Antibody Fv variants against a Nocardioides ESAT-6-like protein

The target is an ESAT-6-like protein from Nocardioides. The site is a helical surface rich in charged side chains.

Target sequence: MEQVQVMHAAFAKAKDDVHDAAERLRTDRSQIDGRVRGFLDSGWSGEAADSFSEAWEEWKESAGEVLAGLTAMRELLDETHRDFIASDDSSQQRLDALSARIIDRLG

Starting antibody Fv: VH: EVQLVQSGAEVKKPGASVKVSCKASGYTFTKYNMHWVRQAPGQGLEWIGGIKTKKGETYYRRKFQGRVTMTADTSTSTVYMELSSLRSEDTAVYYCARSLRPTSFTYIELDYWGQGTLVTVSS VL: DVQVTQSPSSLSASVGDRVTITCRSSQSLKEKINFNGLSWYLHKPGKAPQLLIYDVSKRASGVPDRFSGSGSGTDFTLTISSLQPEDFATYYCLQDLFRSLTFGQGTKVEIK

Backbone model:
């Protein structure tokens, strides 16, 4: 009983934490991207600007892959949690049957 | 003066290949990326793909992957697009277009365009 | 999966009219993750397309101030405050989804 409740809470927190991490990364990427656009629009150019833009392009790609991975991870956590609920229902039925048998012996 | 000059019109049969060239002048070729866009008769604009002219890295629209190849020749400041296994629906005017921003597949805006190359695919 | 829809598909207007064209993208998670910008182009038959607006709202060099762009998220608008004779053309939005570009289907602006 207590272990089952702890596992539900752990799944819920893990899903929330993954969601929060994804939202934080999405927001930060958007804010930084706005600043990068501003620098380029101010006329910043040359080899330093080219090098920075290339590095930013690679970072944006990697961040996008992380965002997609966090989304997939949240979906996997949700699927695993649902499988645990299905298994927990079966285990709870077995525990209830066992409890009833114990009560009969005592009784 | 930035100029993009494309090769002339082509007539091809279904199943053949076509290679369109786009010669750039008036700017540092390797600092700006190049894209290809087409317009079939009576249709809107359709992006085909792009190439980083400095390194030759390419990105293609999914529907063209396997049929399109883009290359860049820095010694002649020329980009090529080859489309294979041609079908009648590939009949279109093909444009090359330069990215507005240096190095950018991150922020793609197309500021200078070639004159267009008509490719006609008929039996 | 990747869809960019312009509204209207065509319109008839007179010189001096205010014209509004909208561009709407899908709200799929993949498109939200990869959204990277939106630009507007003018295209006349027999000529190459011309960049009007980049980065949602910035006018390209030489573009008159009667052209303006706005929007965020999935909804973007091109406004022509006072239509001029040279503005009768087909207008396209271009959605930048990071290394993947999708044009809207176009909006034909015709003289009434």
């Amino acid at each position: 009983m207590e272990q089952v409740q702890v596992m539900h809470a752990a799944f819920a927190k893990a899903k929330d934490d993954v969601h929060d991490a994804a939202e934080r990364l999405r927001t930060d990427r958007s804010q930084i991207d706005g600043r990068v656009r501003g620098f380029l629009d101010s006329g910043w150019s040359g080899e330093a600007a080219d090098s920075f833009s290339e590095a930013w392009e690679e970072w944006k790609e990697s961040a996008g892959e992380v965002l997609a991975g966090l989304t997939a991870m949240r979906e996997l956590l949700d699927e695993t949690h649902r499988d645990f609920i299905a298994s927990d229902d079966s285990s709870q039925q077995r525990l209830d049957a066992l409890s009833a048998r114990i009560i009969d012996r005592l009784g | 003066e930035v100029q993009l000059v494309q090769s002339g019109a082509e007539v091809k049969k279904p199943g053949a290949s076509v290679k369109v060239s786009c010669k750039a002048s008036g700017y540092t070729f390797t600092k700006y990326n190049m894209h290809w866009v087409r317009q079939a008769p009576g249709q809107g604009l359709e992006w085909i793909g792009g190439i980083k002219t400095k390194k030759g890295e390419t990105y293609y629209r999914r529907k063209f992957q396997g049929r399109v190849t883009m290359t860049a020749d820095t010694s002649t400041s020329t980009v090529y697009m080859e489309l294979s296994s041609l079908r009648s629906e590939d009949t279109a005017v093909y444009y090359c277009a330069r990215s507005l921003r240096p190095t950018s597949f991150t922020y793609i805006e197309l500021d200078y365009w070639g004159q267009g190359t008509l490719v006609t695919v008929s039996s | 999966d990747v869809q960019v829809t312009q509204s209207p598909s065509s319109l008839s207007a007179s010189v001096g009219d205010r014209v509004t064209i909208t561009c709407r993208s899908s709200q799929s998670l993949k498109e939200k993750i990869n959204f990277n910008g939106l630009s507007w182009y003018l295209h006349k038959p027999g000529k190459a397309p011309q960049l009007l607006i980049y980065d949602v709202s910035k006018r390209a060099s030489g573009v008159p101030d009667r052209f303006s762009g706005s929007g965020s998220g999935t909804d973007f608008t091109l406004t022509i405050s006072s239509l001029q004779p040279e503005d009768f053309a087909t207008y396209y939005c271009l959605q930048d989804l990071f290394r993947s570009l999708t044009f809207g289907q176009g909006t034909k602006v015709e003289i009434k």

All structures and binding outcomes here are computed predictions, not experimental measurements. Numbering is sequential along each chain. Each mutant is made from and compared with the template, the best design so far.

1. Heavy-chain R101P replaces a CDR-H3 arginine that sits near the like charge of target R37. The prediction is that it greatly weakens binding, so the template stays. The mutant has no reliable pose. Any relief of repulsion seems outweighed, perhaps by losing the arginine or by proline constraining the loop.

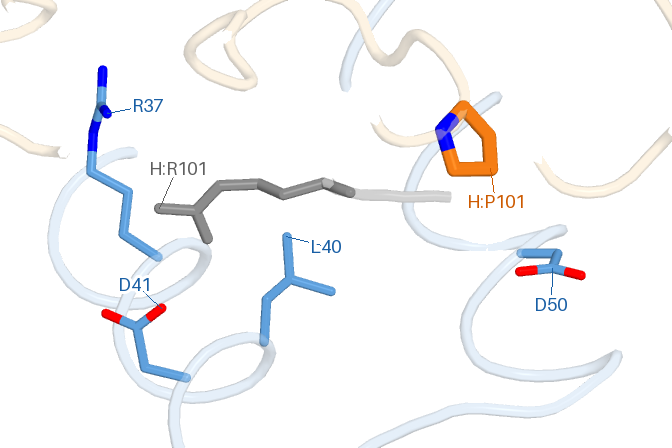
Heavy-chain R101P laid onto the template pose, with the old side chain gray, the new one orange and target R37, L40, D41 and D50 blue. Each close-up shows one of several predicted models, with close polar atoms joined by dashes; some don't hold up in repeat predictions, and the text doesn't count them.

2. Heavy-chain R101L changes the same arginine, while heavy-chain T106P replaces a threonine resting against target K60. Predicted binding after these mutations is weaker, and both are dropped. No dependable pose emerges. Leucine may suit the charged surroundings poorly, or proline may distort CDR-H3; the effects cannot be separated.

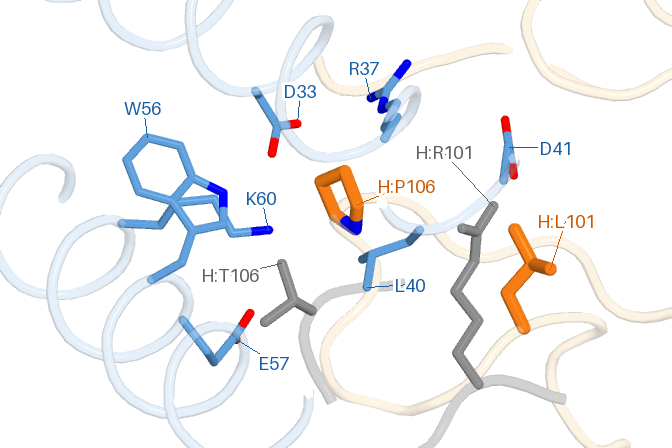
Heavy-chain R101L and T106P near target R37, D41 and K60.

3. Light-chain N36D puts a charge on a CDR-L1 position with no consistent target contact. The predicted outcome for target engagement is a loss, so the asparagine stays. The pose is uncertain, and contacts do not explain the result.

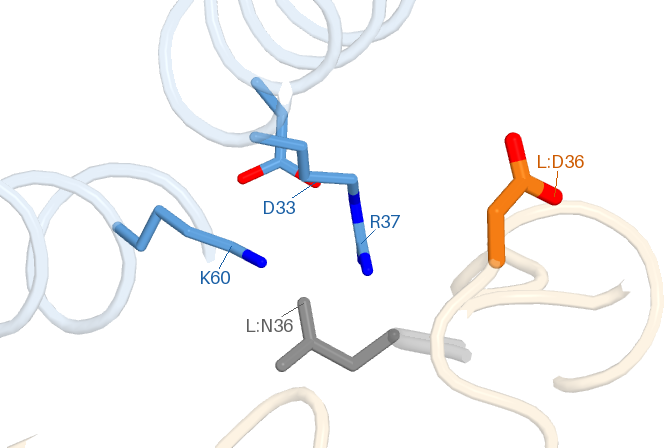
Light-chain N36D laid onto the template pose, with target D33, R37 and K60.

4. Heavy-chain Y107E replaces a CDR-H3 tyrosine that only grazes target D33 and K60. Benchmarked against the template, this mutant ranks higher for predicted binding and replaces it. The glutamate forms salt bridges with target R37 and K60, which probably outweigh repulsion from nearby target D33.

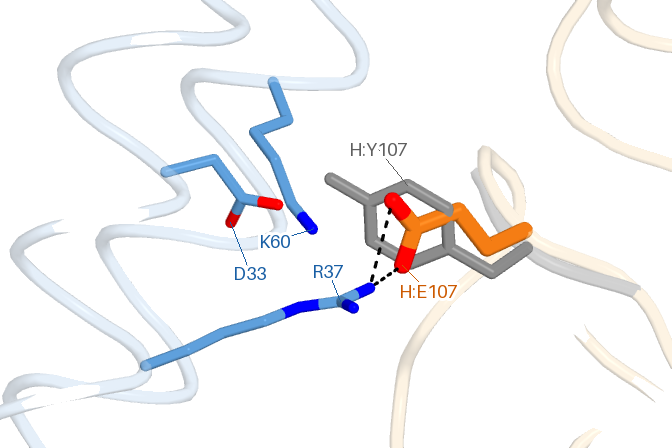
Heavy-chain Y107E beside target D33, R37 and K60, with the old binder laid onto the new pose.

5. Heavy-chain Y59N in CDR-H2 comes with heavy-chain S104Y and F105G in CDR-H3. The serine hydrogen-bonds to target E57, and both original aromatics brush target E61. The combination is expected to weaken binding sharply and is discarded. It has no trustworthy pose. Tyrosine may fit poorly in place of serine, or the lost rings may support the loops.

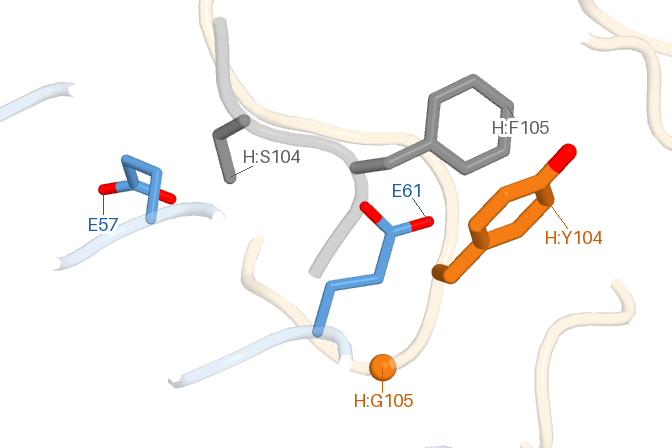
Heavy-chain S104Y and F105G laid onto the template pose, with target E57 and E61.

6. Heavy-chain S104E and F105S again replace the serine bonded to target E57 and the phenylalanine skimming target E61. Modelled binding after this pair is much weaker, and the template stands. The mutant cannot be placed confidently. A glutamate facing target acids plausibly causes repulsion, although losing the phenylalanine, as in mutant 5, could also matter.

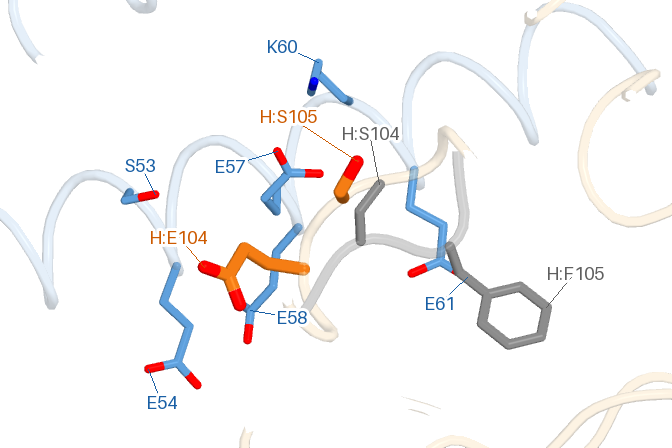
Heavy-chain S104E and F105S laid onto the template pose, near target E54, E57 and E61.

7. Heavy-chain T103F replaces a threonine in marginal contact with target E54 and E57, and light-chain F35E replaces a CDR-L1 phenylalanine with no stable target partner. The computed outcome for engagement is an improvement, and both enter the template. The new ring lies against target D50, S53, E54 and E57, while the glutamate forms a salt bridge with target R26. Heavy-chain K54 also gains contact with target E54. Broader packing and charge pairing may both contribute.

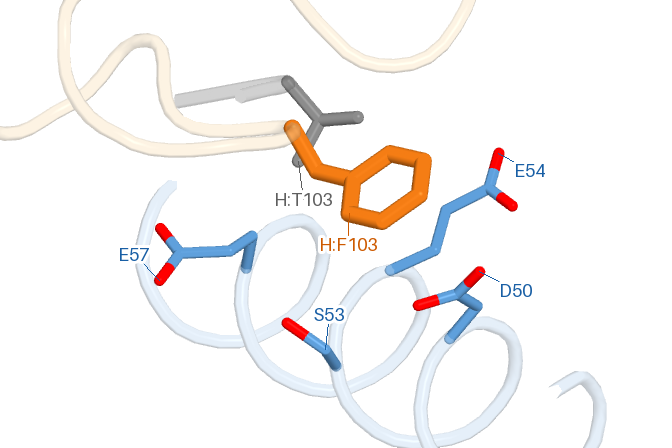
Heavy-chain T103F with target D50, S53, E54 and E57.

8. Heavy-chain S104R replaces the serine that touches and hydrogen-bonds to target E57. Against the template, it ranks about equally for predicted binding and is not kept. The arginine forms salt bridges with target D33 and E57 but approaches the positive target R37 and K60. Elsewhere, heavy-chain R101 gains a salt bridge to target D41, and light-chain F98 loses contact with target E61. Gains and costs appear to cancel.

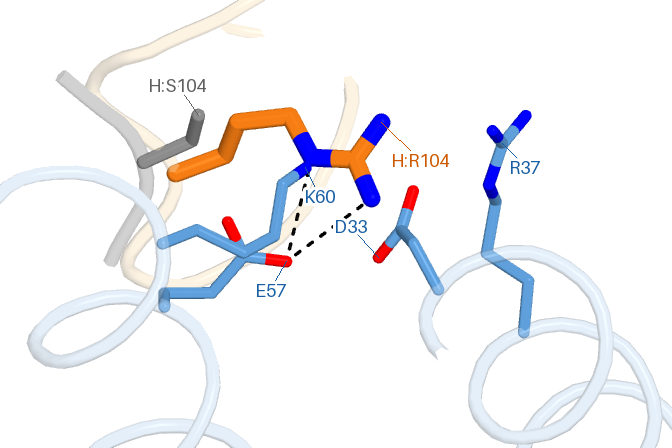
Heavy-chain S104R among target D33, R37, E57 and K60.

9. Heavy-chain Y59I and S104T, facing target E61 and E57 respectively, accompany light-chain I33R. Light-chain I33 nestles against target L67 and A68 and makes a backbone hydrogen bond to target R29. The prediction is that the set weakens binding, so none is retained. Threonine preserves the serine's contacts, but the new arginine only grazes target R26 and R29, and heavy-chain I59 has no lasting contact. Trading hydrophobic packing for a positive charge near target arginines is a likely cost, though not an isolated one.

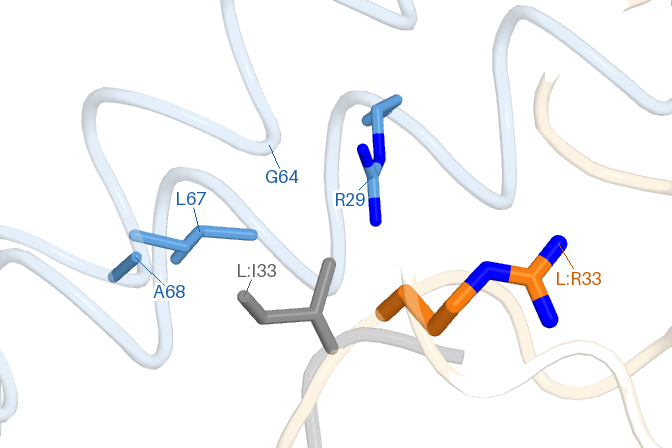
Light-chain I33R with target R29, G64, L67 and A68.

10. Heavy-chain K31Y replaces a CDR-H1 lysine salt-bridged to target D50. Predicted binding afterwards is about the same, and the lysine stays. Tyrosine hydrogen-bonds to and leans on target D50, while heavy-chain K55 loses its salt bridge to target E58. The new contacts seem roughly to compensate for the lost charge pairing.

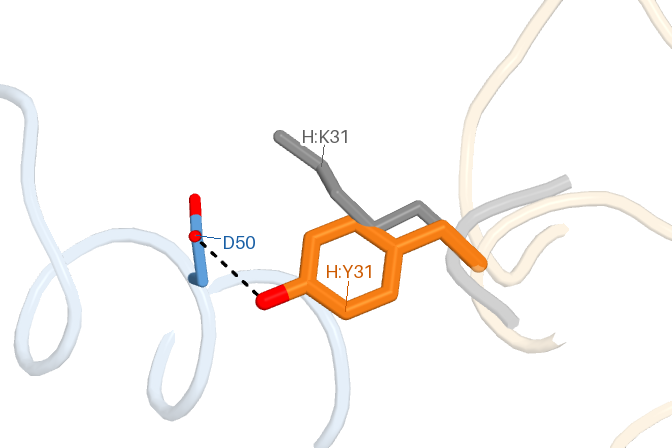
Heavy-chain K31Y beside target D50.

11. Heavy-chain R101G and F103Y join light-chain I33F. The old residues lie, respectively, near target R37, across the target D50 to E57 patch, and against target L67 and A68. The modelled outcome for engagement is a large loss, leaving the template unchanged. Glycine makes no steady contact, and tyrosine keeps only target E54 and E57. Light-chain F33 reaches target A22 and R26 and keeps target L67 but leaves A68. Heavy-chain S104 also loses its hydrogen bond. A looser CDR-H3 and altered packing may share responsibility.

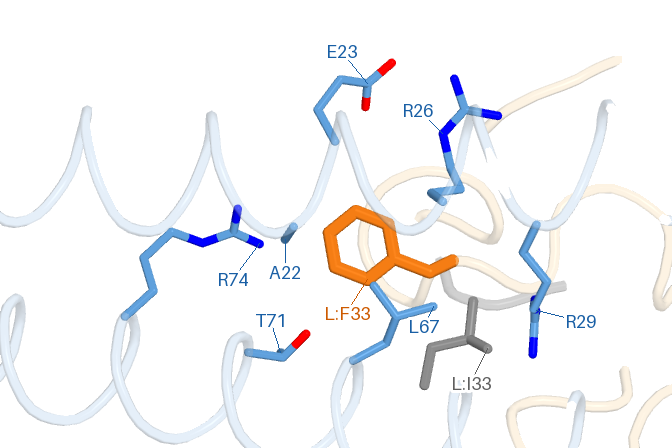
Light-chain I33F near target A22, R26, R29 and L67.

12. Heavy-chain T106M replaces a threonine lying against target K60 and E61. With it, light-chain E35S replaces the salt-bridge partner of target R26, and light-chain R99W, in CDR-L3, that of target E61 and E65. Compared with the template, the mutant ranks lower for predicted binding and is set aside. Methionine and serine make no persistent contacts, and tryptophan retains only packing against target E65. Lost charge pairing probably contributes.

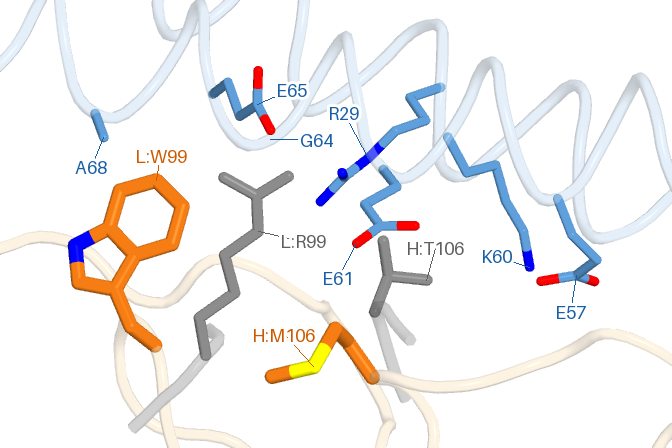
Light-chain R99W and heavy-chain T106M near target K60, E61 and E65.

13. Heavy-chain P102K and E107Y come with light-chain K30Y. The proline skims target E57, the glutamate bridges to target R37 and K60 while close to the acidic target D33 and E57, and the light-chain lysine has no regular contact. Together these mutations are expected to strengthen binding, and the mutant becomes the template. Heavy-chain K102 forms a salt bridge with target D50, and light-chain Y30 rests on target H19 and R74. The restored heavy-chain Y107 hydrogen-bonds to target R29 and contacts target D33 and K60, while light-chain E35 loses its bridge to target R26. Given mutant 4, the tyrosine may fit better in this setting or may simply be carried by the other mutations.

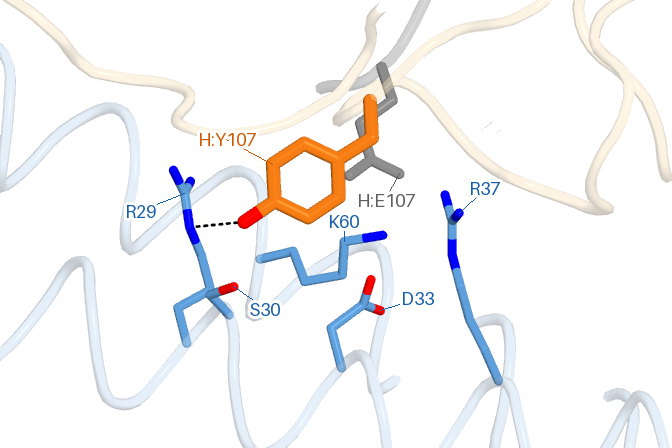
Heavy-chain E107Y with target R29, D33, R37 and K60.

14. Heavy-chain Y59A and light-chain L29I alter residues that only brush target E61 and R26, respectively. Computed binding after the pair is weaker, so neither is kept. Neither new side chain holds a target contact. Despite some gains elsewhere, heavy-chain Y107 loses its contacts with target R29 and D33, suggesting an indirect effect on loop placement.

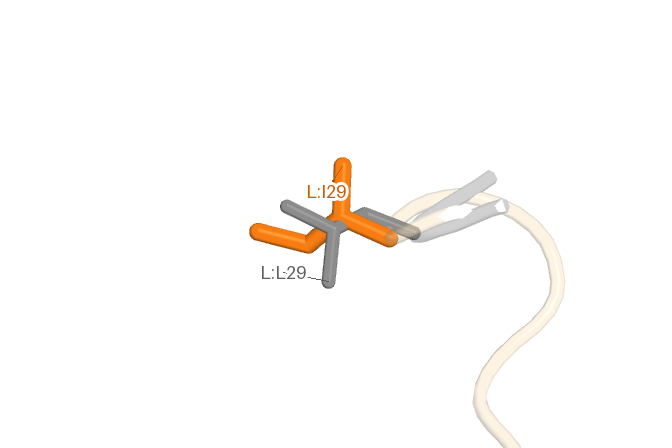
Light-chain L29I, with no target residue close enough to draw.

15. Heavy-chain R101S and K102T replace an arginine now touching target R37 and salt-bridged to target D41, and a lysine paired with target D50. The predicted outcome for engagement is a large loss, and the template holds. No convincing pose remains. Removing these positive charges plausibly deprives CDR-H3 of its hold on the target's acids.

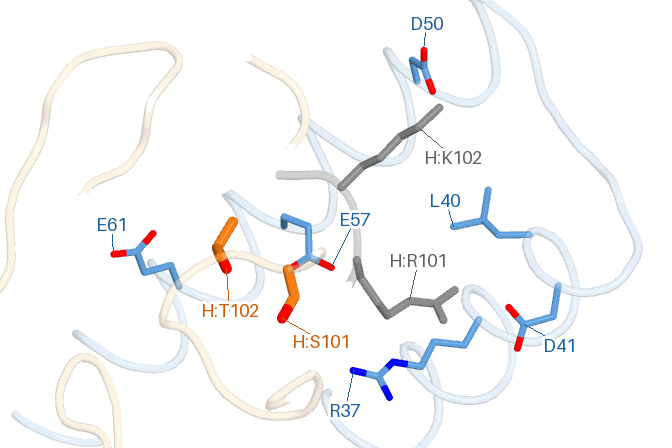
Heavy-chain R101S and K102T laid onto the template pose, near target R37, D41 and D50.

16. Heavy-chain F103T removes the ring covering target D50, S53, E54 and E57. Benchmarked against the template, it ranks far lower for predicted binding and is dropped. Threonine makes no stable contact, the pose shifts, and heavy-chain K31 loses its salt bridge to target D50. This single mutation isolates the phenylalanine's contribution and suggests that it helps seat the neighbouring loops.

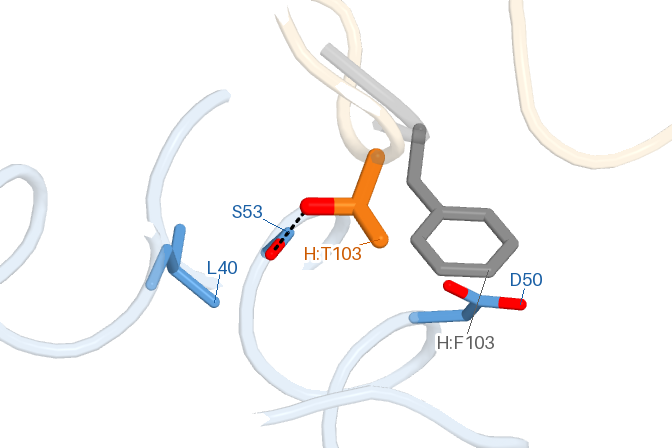
Heavy-chain F103T near target L40, D50 and S53, with the old binder laid onto the new pose.

The best design overall is mutant 13, which ranks far above the start for predicted binding and has a confidently modelled interface. It differs from the start by heavy-chain P102K and T103F and light-chain K30Y and F35E.

Final sequence: VH: EVQLVQSGAEVKKPGASVKVSCKASGYTFTKYNMHWVRQAPGQGLEWIGGIKTKKGETYYRRKFQGRVTMTADTSTSTVYMELSSLRSEDTAVYYCARSLRKFSFTYIELDYWGQGTLVTVSS VL: DVQVTQSPSSLSASVGDRVTITCRSSQSLYEKINENGLSWYLHKPGKAPQLLIYDVSKRASGVPDRFSGSGSGTDFTLTISSLQPEDFATYYCLQDLFRSLTFGQGTKVEIK

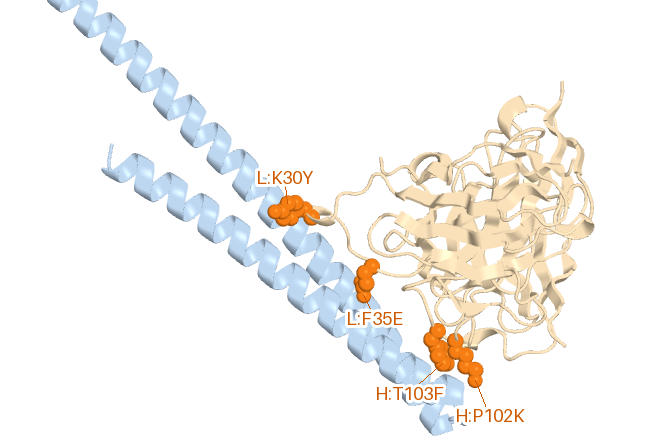
The whole final complex, with the target pale blue, the binder pale orange and side chains that differ from the start as orange spheres.

The predictions favor a binder that matches this target's charges patch by patch and adds well-placed nonpolar packing. The clearest case is phenylalanine at heavy-chain 103, lying along the helix from target D50 to E57. The target's acids call for positive partners: heavy-chain R101 for target D41, heavy-chain K31 and K102 for target D50, and light-chain R99 for target E61 and E65. Tyrosine serves about equally at heavy-chain 31, as does arginine in place of the hydrogen-bonding heavy-chain S104. At heavy-chain 107, glutamate is favored as a lone mutation, although the best design carries tyrosine.

On the light chain, combined mutations point more tentatively to an aromatic at 30 against target H19 and R74, isoleucine at 33 against target L67 and A68, and an acid at 35 near target R26 and R29.

The predictions argue against threonine at heavy-chain 103, aspartate at light-chain 36 and removing heavy-chain R101 merely because a like charge is nearby. They also suggest caution with heavy-chain Y59 and F105: these hardly touch the target, yet every combination that replaces either ranks lower.